Mutations in an antibody Fv against a bacterial DNA-binding protein

The target was a bacterial DNA-binding protein, possibly a single domain of it: MTLQELINMKPRPMRVKVTDAAAIMEVNPRFLQMGLQQGKFPFGCGVEMKEWSYYINTERFIRYMTGQTICSKW

The starting Fv, numbered sequentially along each chain, was: VH: EVKLDETGGGLVQPGRPMKLSCVASGFTFSLVTMNWVRQSPEKGLEWVAQIAIEYYDSETYYSDSVKGRFTISRDDSKSSVYLQMNNLRVEDMGIYYCTGGPPFRGYWGQGTSVTVSS VL: DVVMTQTPLSLPVSLGDQASISCRSSQSVTESNGYTYFRWYLQKPGQSPKVLIYKASSRKSGVPDRFSGSGSGTDFTLKISRVEAEDLGVYFCSQEKYLPLTFGGGTKLEIK

Structure prediction before any mutation:
Amino acid sequence: MTLQELINMKPRPMRVKVTDAAAIMEVNPRFLQMGLQQGKFPFGCGVEMKEWSYYINTERFIRYMTGQTICSKW
Amino acid sequence: EVKLDETGGGLVQPGRPMKLSCVASGFTFSLVTMNWVRQSPEKGLEWVAQIAIEYYDSETYYSDSVKGRFTISRDDSKSSVYLQMNNLRVEDMGIYYCTGGPPFRGYWGQGTSVTVSS
Amino acid sequence: DVVMTQTPLSLPVSLGDQASISCRSSQSVTESNGYTYFRWYLQKPGQSPKVLIYKASSRKSGVPDRFSGSGSGTDFTLKISRVEAEDLGVYFCSQEKYLPLTFGGGTKLEIK
């Protein structure tokens, strides 16, 4: 999946799979998982239960990948 | 390999216009919000303008010092961002850089020099 | 506007010394989730600024580990553990949370 494909999805998904986000970022999926576990990214998190579970917010991910400045309004 | 190449700088008299261009390669330009940042000895690094991607309606933003005089634009088919500078003032002189990209990449060009002098 | 205040303005050192540069923002550049919109740049003589550190503490690829960044919210520090001749130049901090994007006034690292 490319970033353009994600942007064009209708309806746009509320979350992005780790494998898709890693492909868009051009990084190893394990690198992305480790970063989510360590709180290194503004677009998602990891939660340790029996196994790690990951969440990536679509709008925050797109904003991050495009270099768009965060709006400070609510 | 990412490259940003600014052109269009030079010598210009106060009150006159000048247009800067920046041609990008090595990344998907249409998906990157772009900025102009200038540098002078007096003011250091100063953000000038930003243009968002089409997904954000190509919205434009300007520093107060250039509003109404400068216009940022982009042509995604040419992987280019532009800065039209009208009614140039001595305080506008400096080196102009185009910049952009996600936080971990931070793309910067080599800069183009703008001299405003009578 | 977020004002970025760097100290010192000039930092003379001997090769091999540790160097420390401070940057303070007039308001927090850290989100509630802990993510910090803060960078350090180095501008070597005759060059454009280059990113050294993003997210306050993450080194950009290719940056030596003698550079370390720390801080969150409004108070940030760059440390160079053993200054080398190639480290000379002007260091800038910046915030990217708000428009206008703003930069510190710079710290010139120079050899005594």
């Amino acid at each position: 999946m490319t970033l353009q494909e994600l942007i064009n999805m209708k309806p746009r998904p509320m979350r992005v799979k780790v494998t898709d986000a890693a492909a868009i970022m051009e990084v190893n999926p394990r690198f992305l998982q480790m970063g989510l576990q360590q709180g290194k990214f503004p677009f998602g998190c990891g939660v340790e239960m029996k196994e790690w579970s990951y969440y990536i917010n679509t709008e925050r991910f797109i904003r991050y990948m495009t270099g768009q400045t965060i709006c400070s309004k609510w | 390999e990412v490259k940003l190449d600014e052109t269009g700088g030079g010598l210009v008299q106060p009150g006159r216009p000048m247009k800067l261009s920046c041609v990008a390669s090595g990344f998907t330009f249409s998906l990157v919000t772009m900025n102009w940042v200038r540098q002078s000895p007096e003011k250091g690094l100063e953000w000038v303008a930003q243009i968002a991607i089409e997904y954000y309606d190509s919205e434009t933003y300007y520093s107060d010092s250039v509003k109404g005089r400068f216009t940022i634009s982009r042509d995604d088919s040419k992987s280019s961002v532009y800065l039209q500078m009208n009614n140039l003032r001595v305080e506008d002189m400096g080196i102009y850089y185009c910049t952009g990209g996600p936080p971990f990449r931070g793309y910067w060009g080599q800069g183009t020099s703008v001299t405003v002098s009578s | 506007d977020v004002v970025m205040t760097q100290t010192p303005l000039s930092l003379p050192v001997s090769l091999g010394d540790q160097a420390s540069i401070s940057c303070r923002s007039s308001q927090s550049v850290t989100e509630s989730n802990g993510y910090t919109y803060f960078r350090w740049y180095l501008q070597k003589p005759g060059q454009s600024p280059k990113v050294l550190i993003y997210k306050a503490s993450s080194r950009k690829s290719g940056v030596p580990d003698r550079f370390s960044g720390s801080g969150s919210g409004t108070d940030f520090t760059l440390k160079i553990s053993r200054v080398e001749a190639e480290d000379l130049g002007v260091y800038f901090c910046s915030q990217e949370k708000y428009l206008p994007l703003t930069f510190g006034g710079g710290t010139k690292l120079e050899i005594k």

All structures and binding effects here are computed estimates that only experiment could confirm.

Variant 1. Where heavy L31→W, light Y37→D and light L101→Y were made, predicted affinity fell steeply. Heavy L31 had rested against target L3 and Q4, light Y37 against target I70, and light L101 had grazed target T69. The variant could not be placed reliably, so added bulk and a charge beside isoleucine were only possible explanations. The starting design remained the reference.

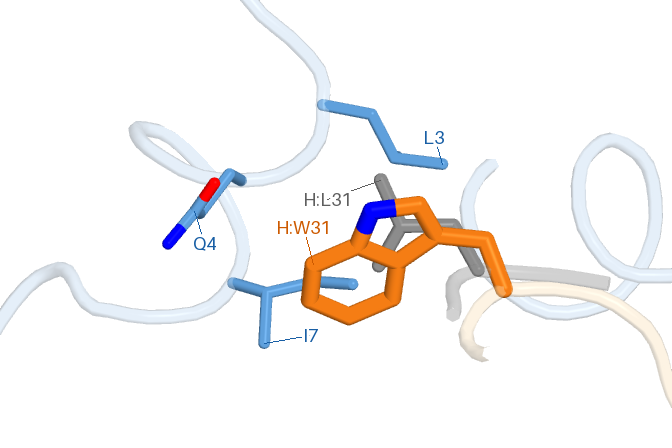
Heavy L31→W by target L3, Q4 and I7, with the old side chain gray, the new one orange and target residues blue. Here and below, any dashes link polar atoms that lie close in one sampled model; the discussion ignores those that don't recur across predictions.

Variant 2. With heavy F104→Y and light E96→Y, the complex was predicted to form as readily as before. The heavy-chain ring kept target Y64 but lost M65, while light 96 still only brushed target T69. Light K55 also lost its hydrogen bond to the target K40 backbone. Both tyrosines seemed tolerated, but neither was kept.

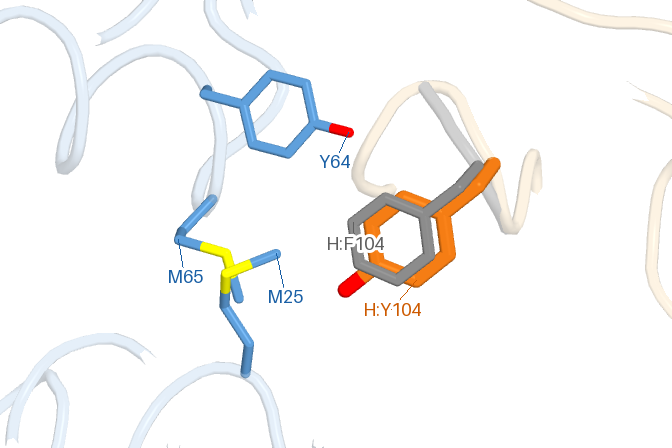
Heavy F104→Y by target M25, Y64 and M65.

Variant 3. Predicted binding, given light Y35→W and light K97→Y, stayed level. The larger ring at 35 added target K40 and Y64 to its contacts with F41 and P42. Light 97, previously peripheral, settled against target I70 and C71 and made a backbone hydrogen bond with C71. Losses at light K55 and Y98 may have offset these gains, and the reference stood.

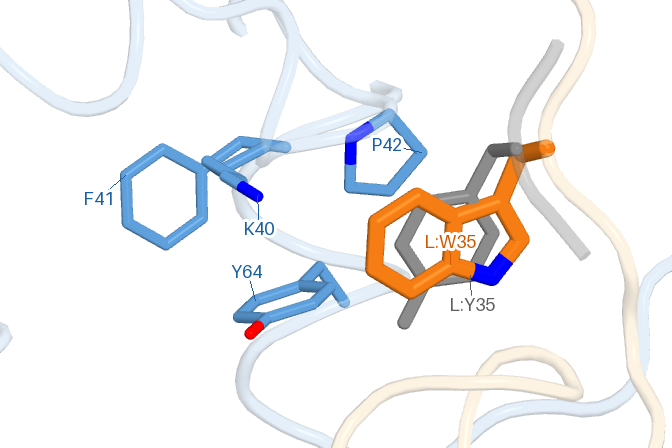
Light Y35→W by target K40, F41, P42 and Y64.

Variant 4. Light E31→Q, Y35→R and L101→S together were predicted to be strongly unfavorable, and were discarded. Light E31 had formed a salt bridge with target R60, Y35 had lain against target F41 and P42, and L101 had skimmed target T69. No trustworthy complex emerged. Removing an acid and adding a base near target R60 and K40 could plausibly hurt, though no single mutation could be blamed.

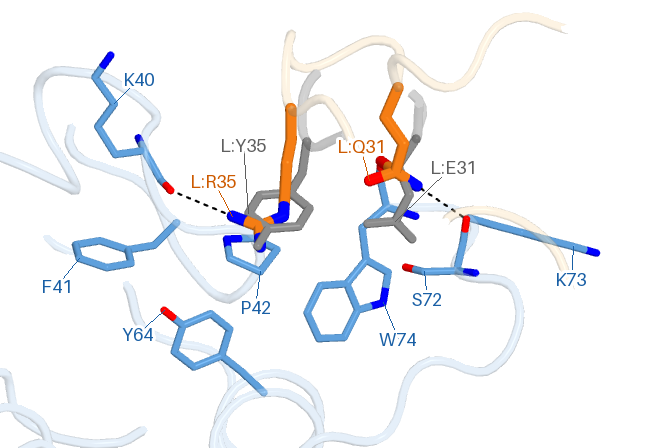
Light Y35→R and E31→Q, with target K40, F41, P42, Y64 and S72 to W74.

Variant 5. The light L99→D, L101→M form performed on a par with the reference in the predictions. Light 99 moved from target T69 to I70, which also picked up heavy W47, Q50 and Y61, while M101 stayed at the fringe of target T69. This region apparently could rearrange at little cost. The reference was unchanged.

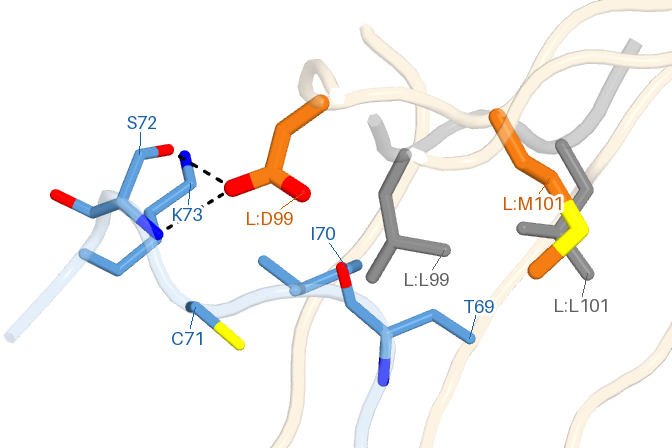
Light L99→D and L101→M by target T69 to K73.

Variant 6. Where heavy L31→T and V32→A were made, predicted affinity slipped. Threonine held target L3 but no longer reached Q4, and position 32 remained marginal to target T66. Heavy T33 gained hydrogen bonds to the target backbone, but heavy P102 lost target M65. Reduced nonpolar coverage of the target helices probably outweighed the gain, and the pair was dropped.

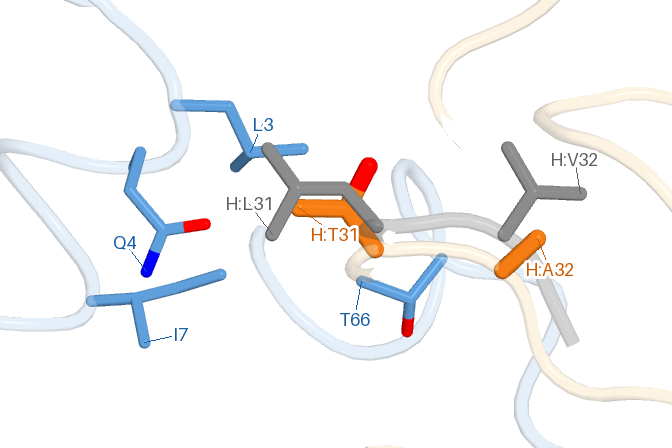
Heavy L31→T and V32→A by target L3, Q4, I7 and T66.

Variant 7. With heavy Y56→Q and light Y98→R, the complex was expected to form less readily. Heavy 56 traded ring contact with target Q68 for a hydrogen bond, while heavy T33 and Q50 lost theirs to that residue. Light R98 gave up the tyrosine's contact with target S72 and only grazed T69 and C71. These changes did not reveal which mutation cost more, and neither was retained.

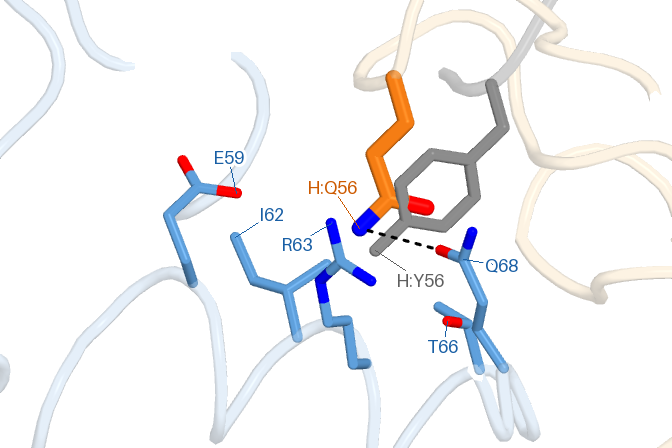
Heavy Y56→Q by target E59, I62, R63, T66 and Q68.

Variant 8. Computed binding, given heavy Y56→G and R105→Y, held steady. Glycine abandoned target Q68, and heavy 105 made no lasting contact in either form. Heavy T33 and Q50 again lost their bonds to Q68, although T33 found the target backbone at T66 and Q68. The reference stayed, but neither the ring at 56 nor those original bonds looked essential.

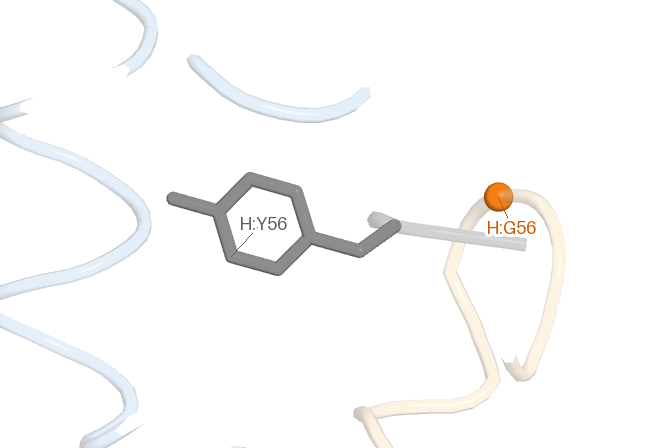
Heavy Y56→G, with the old binder laid onto the new pose and no target residue close enough to draw.

Variant 9. Heavy Y55→Q, heavy F104→V and light N33→L were unfavorable in the model. Heavy Y55 had fitted against target I7, R12 and I62, hydrogen bonding to R12 and E59; glutamine kept only I7 and bonded to N8. Valine at 104 lost target M65 and scarcely reached Y64, while light 33 stayed peripheral. Losing the broad aromatic faces was the likeliest cause, though their shares could not be separated. The variant was set aside.

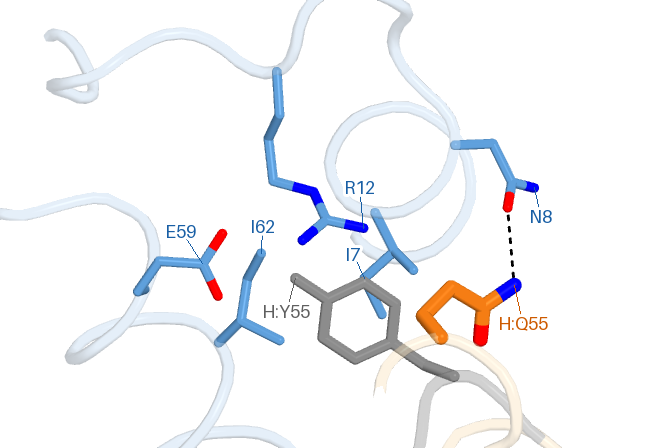
Heavy Y55→Q by target I7, N8, R12, E59 and I62.

Variant 10. The heavy T33→A, P102→M form was predicted to match the reference, and did not replace it. Alanine lost the hydrogen bond to target Q68 but preserved the backbone-to-backbone bond with target T66, which needs no hydroxyl. Methionine, like proline, lay against target M65, suggesting that either nonpolar side chain could serve.

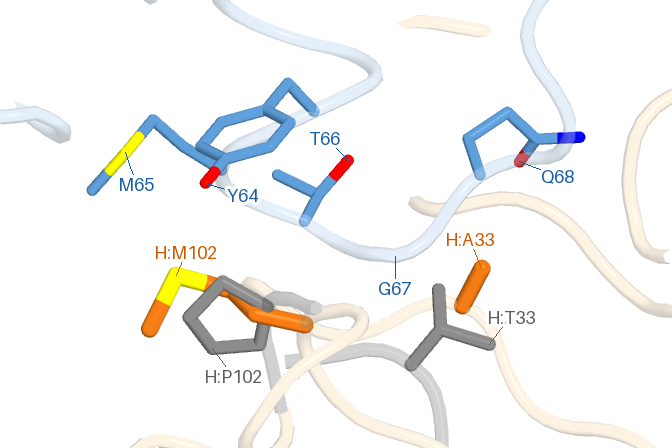
Heavy T33→A and P102→M by target Y64 to Q68.

Variant 11. Where light E96→Q and K97→S were made, predicted affinity was preserved. Both positions only skirted the target around T69, before and after, so their charges probably mattered little there. A new salt bridge between heavy R105 and target E26 brought no net gain, and the starting design was still the reference.

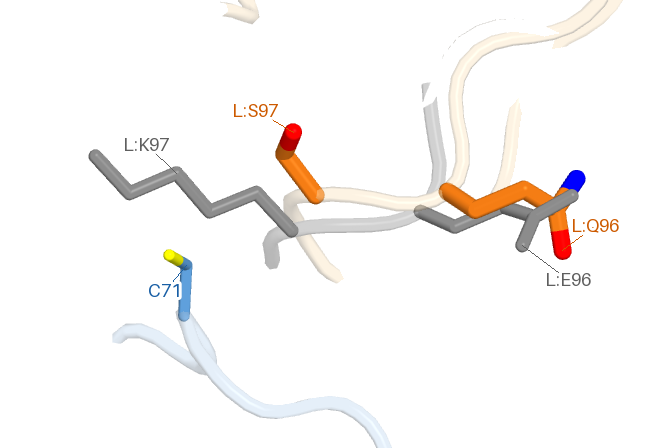
Light K97→S and E96→Q near target C71.

Variant 12. With heavy F104→Y, light S57→D and light E96→Y, the complex was predicted to form more readily, and this became the reference. Heavy Y104 added target M25 to Y64 and M65, while light Y96 stayed marginal. Heavy R105 paired with target E26, and light K97 made a backbone bond with target C71. Only S57→D distinguished this from variant 2, so it appeared to tip the balance in this background. The aspartate came just within reach of target K40, where serine had made no contact; charge attraction was plausible, but so faint a contact explained little.

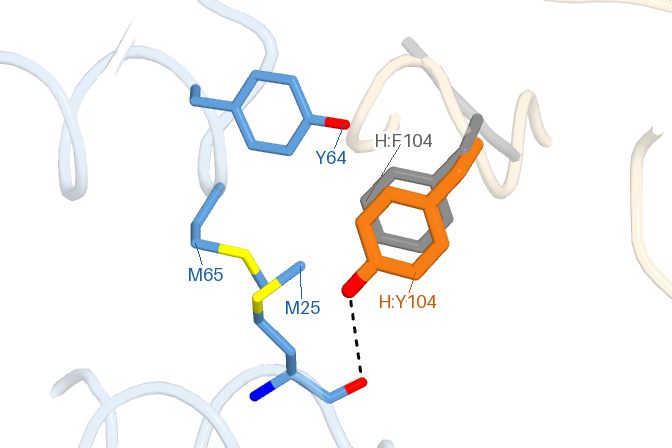
Heavy F104→Y among target M25, Y64 and M65.

Variant 13. Predicted binding, given light Y35→F and K97→M, stayed level. Phenylalanine covered target K40, F41 and P42 just as tyrosine did in the new reference, suggesting the hydroxyl was dispensable. Methionine shifted its side-chain contact from target C71 to I70 while keeping the backbone bond to C71. Neither mutation was carried forward.

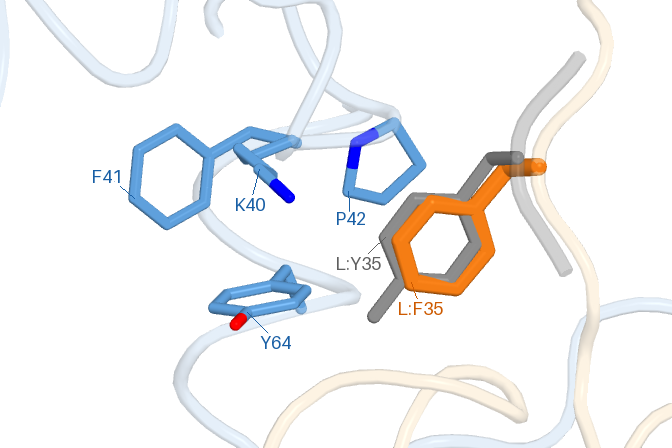
Light Y35→F by target K40, F41, P42 and Y64.

Variant 14. Light S58→I with light Y98→Q was computed to be favorable, and both entered the reference. Serine had only brushed target K40, whereas isoleucine nestled against it, presumably using the lysine's nonpolar stem. Glutamine relinquished close contact with target C71, and heavy Y56 gained target R63. The isoleucine offered the simpler explanation, but was never tested alone.

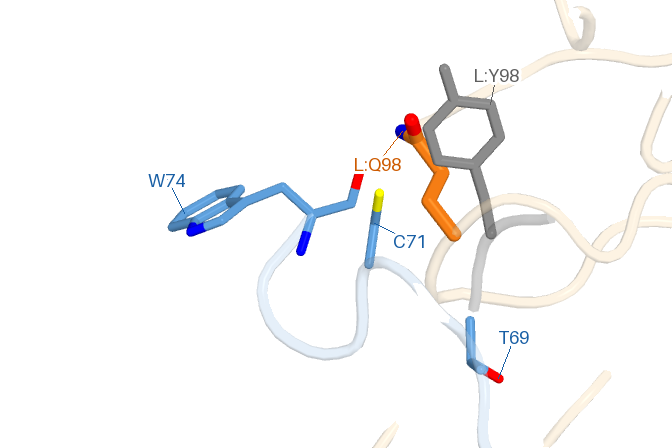
Light Y98→Q by target T69, C71 and W74.

Variant 15. The light Y35→L, Y37→G form performed far worse than the reference in the predictions, and was dropped. Leucine retained target P42 but lost K40 and F41. Glycine removed both the contact with target I70 and a hydrogen bond to target R60, and the light E31 salt bridge to R60 vanished too. The rings probably supported this whole patch, consistent with variants 1 and 4, which each removed one of them.

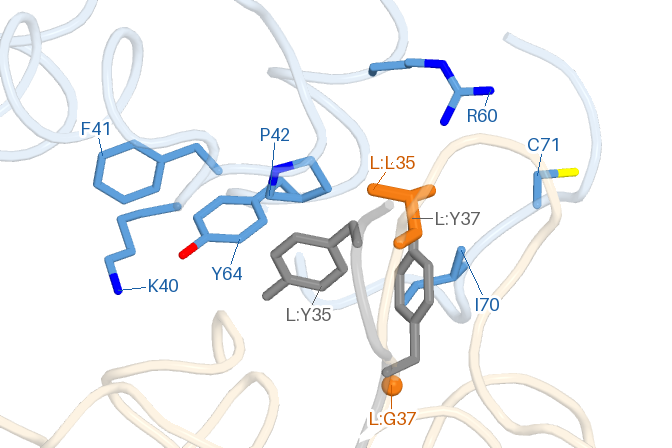
Light Y35→L and Y37→G, with target K40, F41, P42, R60, Y64, I70 and C71.

Variant 16. Where heavy P102→Q, light E31→D and light L99→A were made, predicted affinity declined. Glutamine stayed against target M65 and added a bond to its backbone, aspartate kept the salt bridge to target R60, and light 99 moved from target T69 to W74. Light K97 lost its backbone bond with target C71, but the contacts gave no clear cause. The reference was retained.

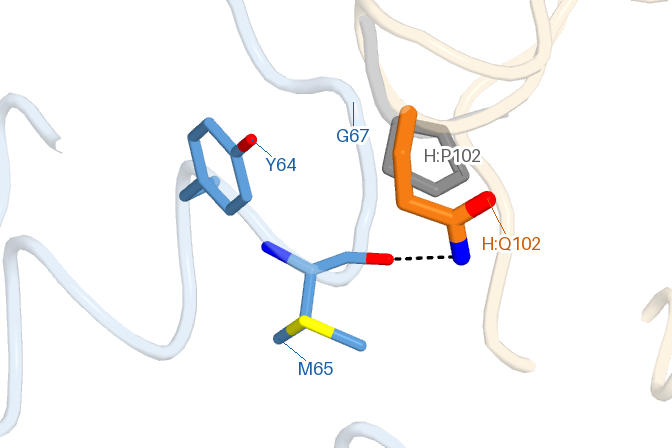
Heavy P102→Q by target Y64, M65 and G67.

Variant 17. With heavy Y56→S and S58→Y, the complex was predicted to form more readily, and the pair was adopted. Heavy Y56 had contacted target R63 and Q68; serine simply hydrogen bonded to Q68. Heavy 58 made no lasting contact either way. Heavy T33 and Q50 lost their Q68 bonds and heavy Y55 its bond to target R12, while T33 gained one to the target T66 backbone and light E31 and Y37 reached target C71. Glutamine at 56 had also bonded to Q68 in variant 7, so that bond alone was an unlikely explanation; the benefit may have been indirect.

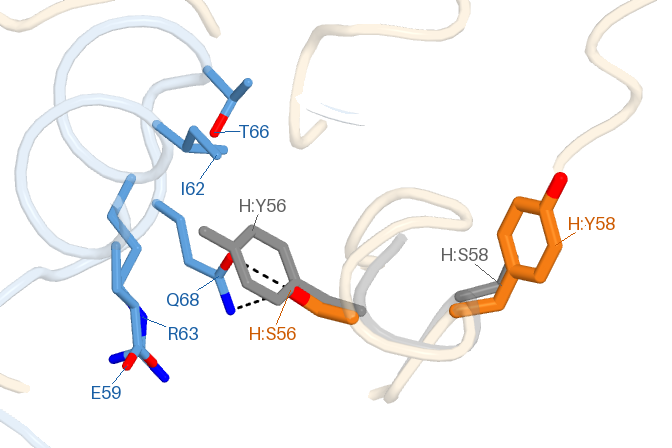
Heavy Y56→S and S58→Y by target E59, I62, R63, T66 and Q68.

Variant 17 was the best overall, with a confidently modelled interface and far better predicted binding than the start. It carried heavy Y56→S, S58→Y and F104→Y, and light S57→D, S58→I, E96→Y and Y98→Q: VH: EVKLDETGGGLVQPGRPMKLSCVASGFTFSLVTMNWVRQSPEKGLEWVAQIAIEYSDYETYYSDSVKGRFTISRDDSKSSVYLQMNNLRVEDMGIYYCTGGPPYRGYWGQGTSVTVSS VL: DVVMTQTPLSLPVSLGDQASISCRSSQSVTESNGYTYFRWYLQKPGQSPKVLIYKADIRKSGVPDRFSGSGSGTDFTLKISRVEAEDLGVYFCSQYKQLPLTFGGGTKLEIK

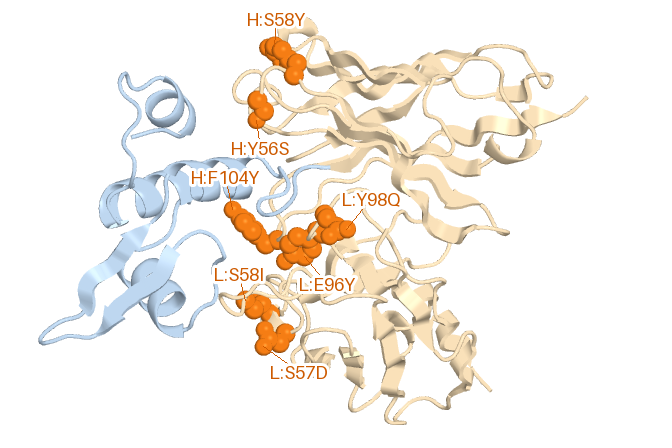
The final complex, with the target pale blue, the binder pale orange and side chains differing from the start as orange spheres.

For this target, the predictions favored aromatic and nonpolar coverage backed by selected polar contacts. On the light chain, that meant an aromatic residue at 35 over target K40, F41 and P42, tyrosine at 37 by target I70 and R60, and an acid at 31 facing R60. Aspartate at light 57 and isoleucine at light 58, both near target K40, accompanied improvements. On the heavy chain, they favored leucine at 31 against target L3 and Q4, tyrosine at 55 against target I7, R12 and I62, and nonpolar 102 and 103 with aromatic 104 over target Y64 and M65. Heavy 33 held target T66 through its backbone, heavy 56 could be small, and light 96 and 97 accepted varied side chains.

The changes to avoid, judging from combined mutations, were replacing the rings at light 35 and 37 or heavy 55 and 104 with nonaromatic residues, shortening heavy L31, and removing the acid opposite target R60. Extra contacts alone did not reliably improve predicted binding.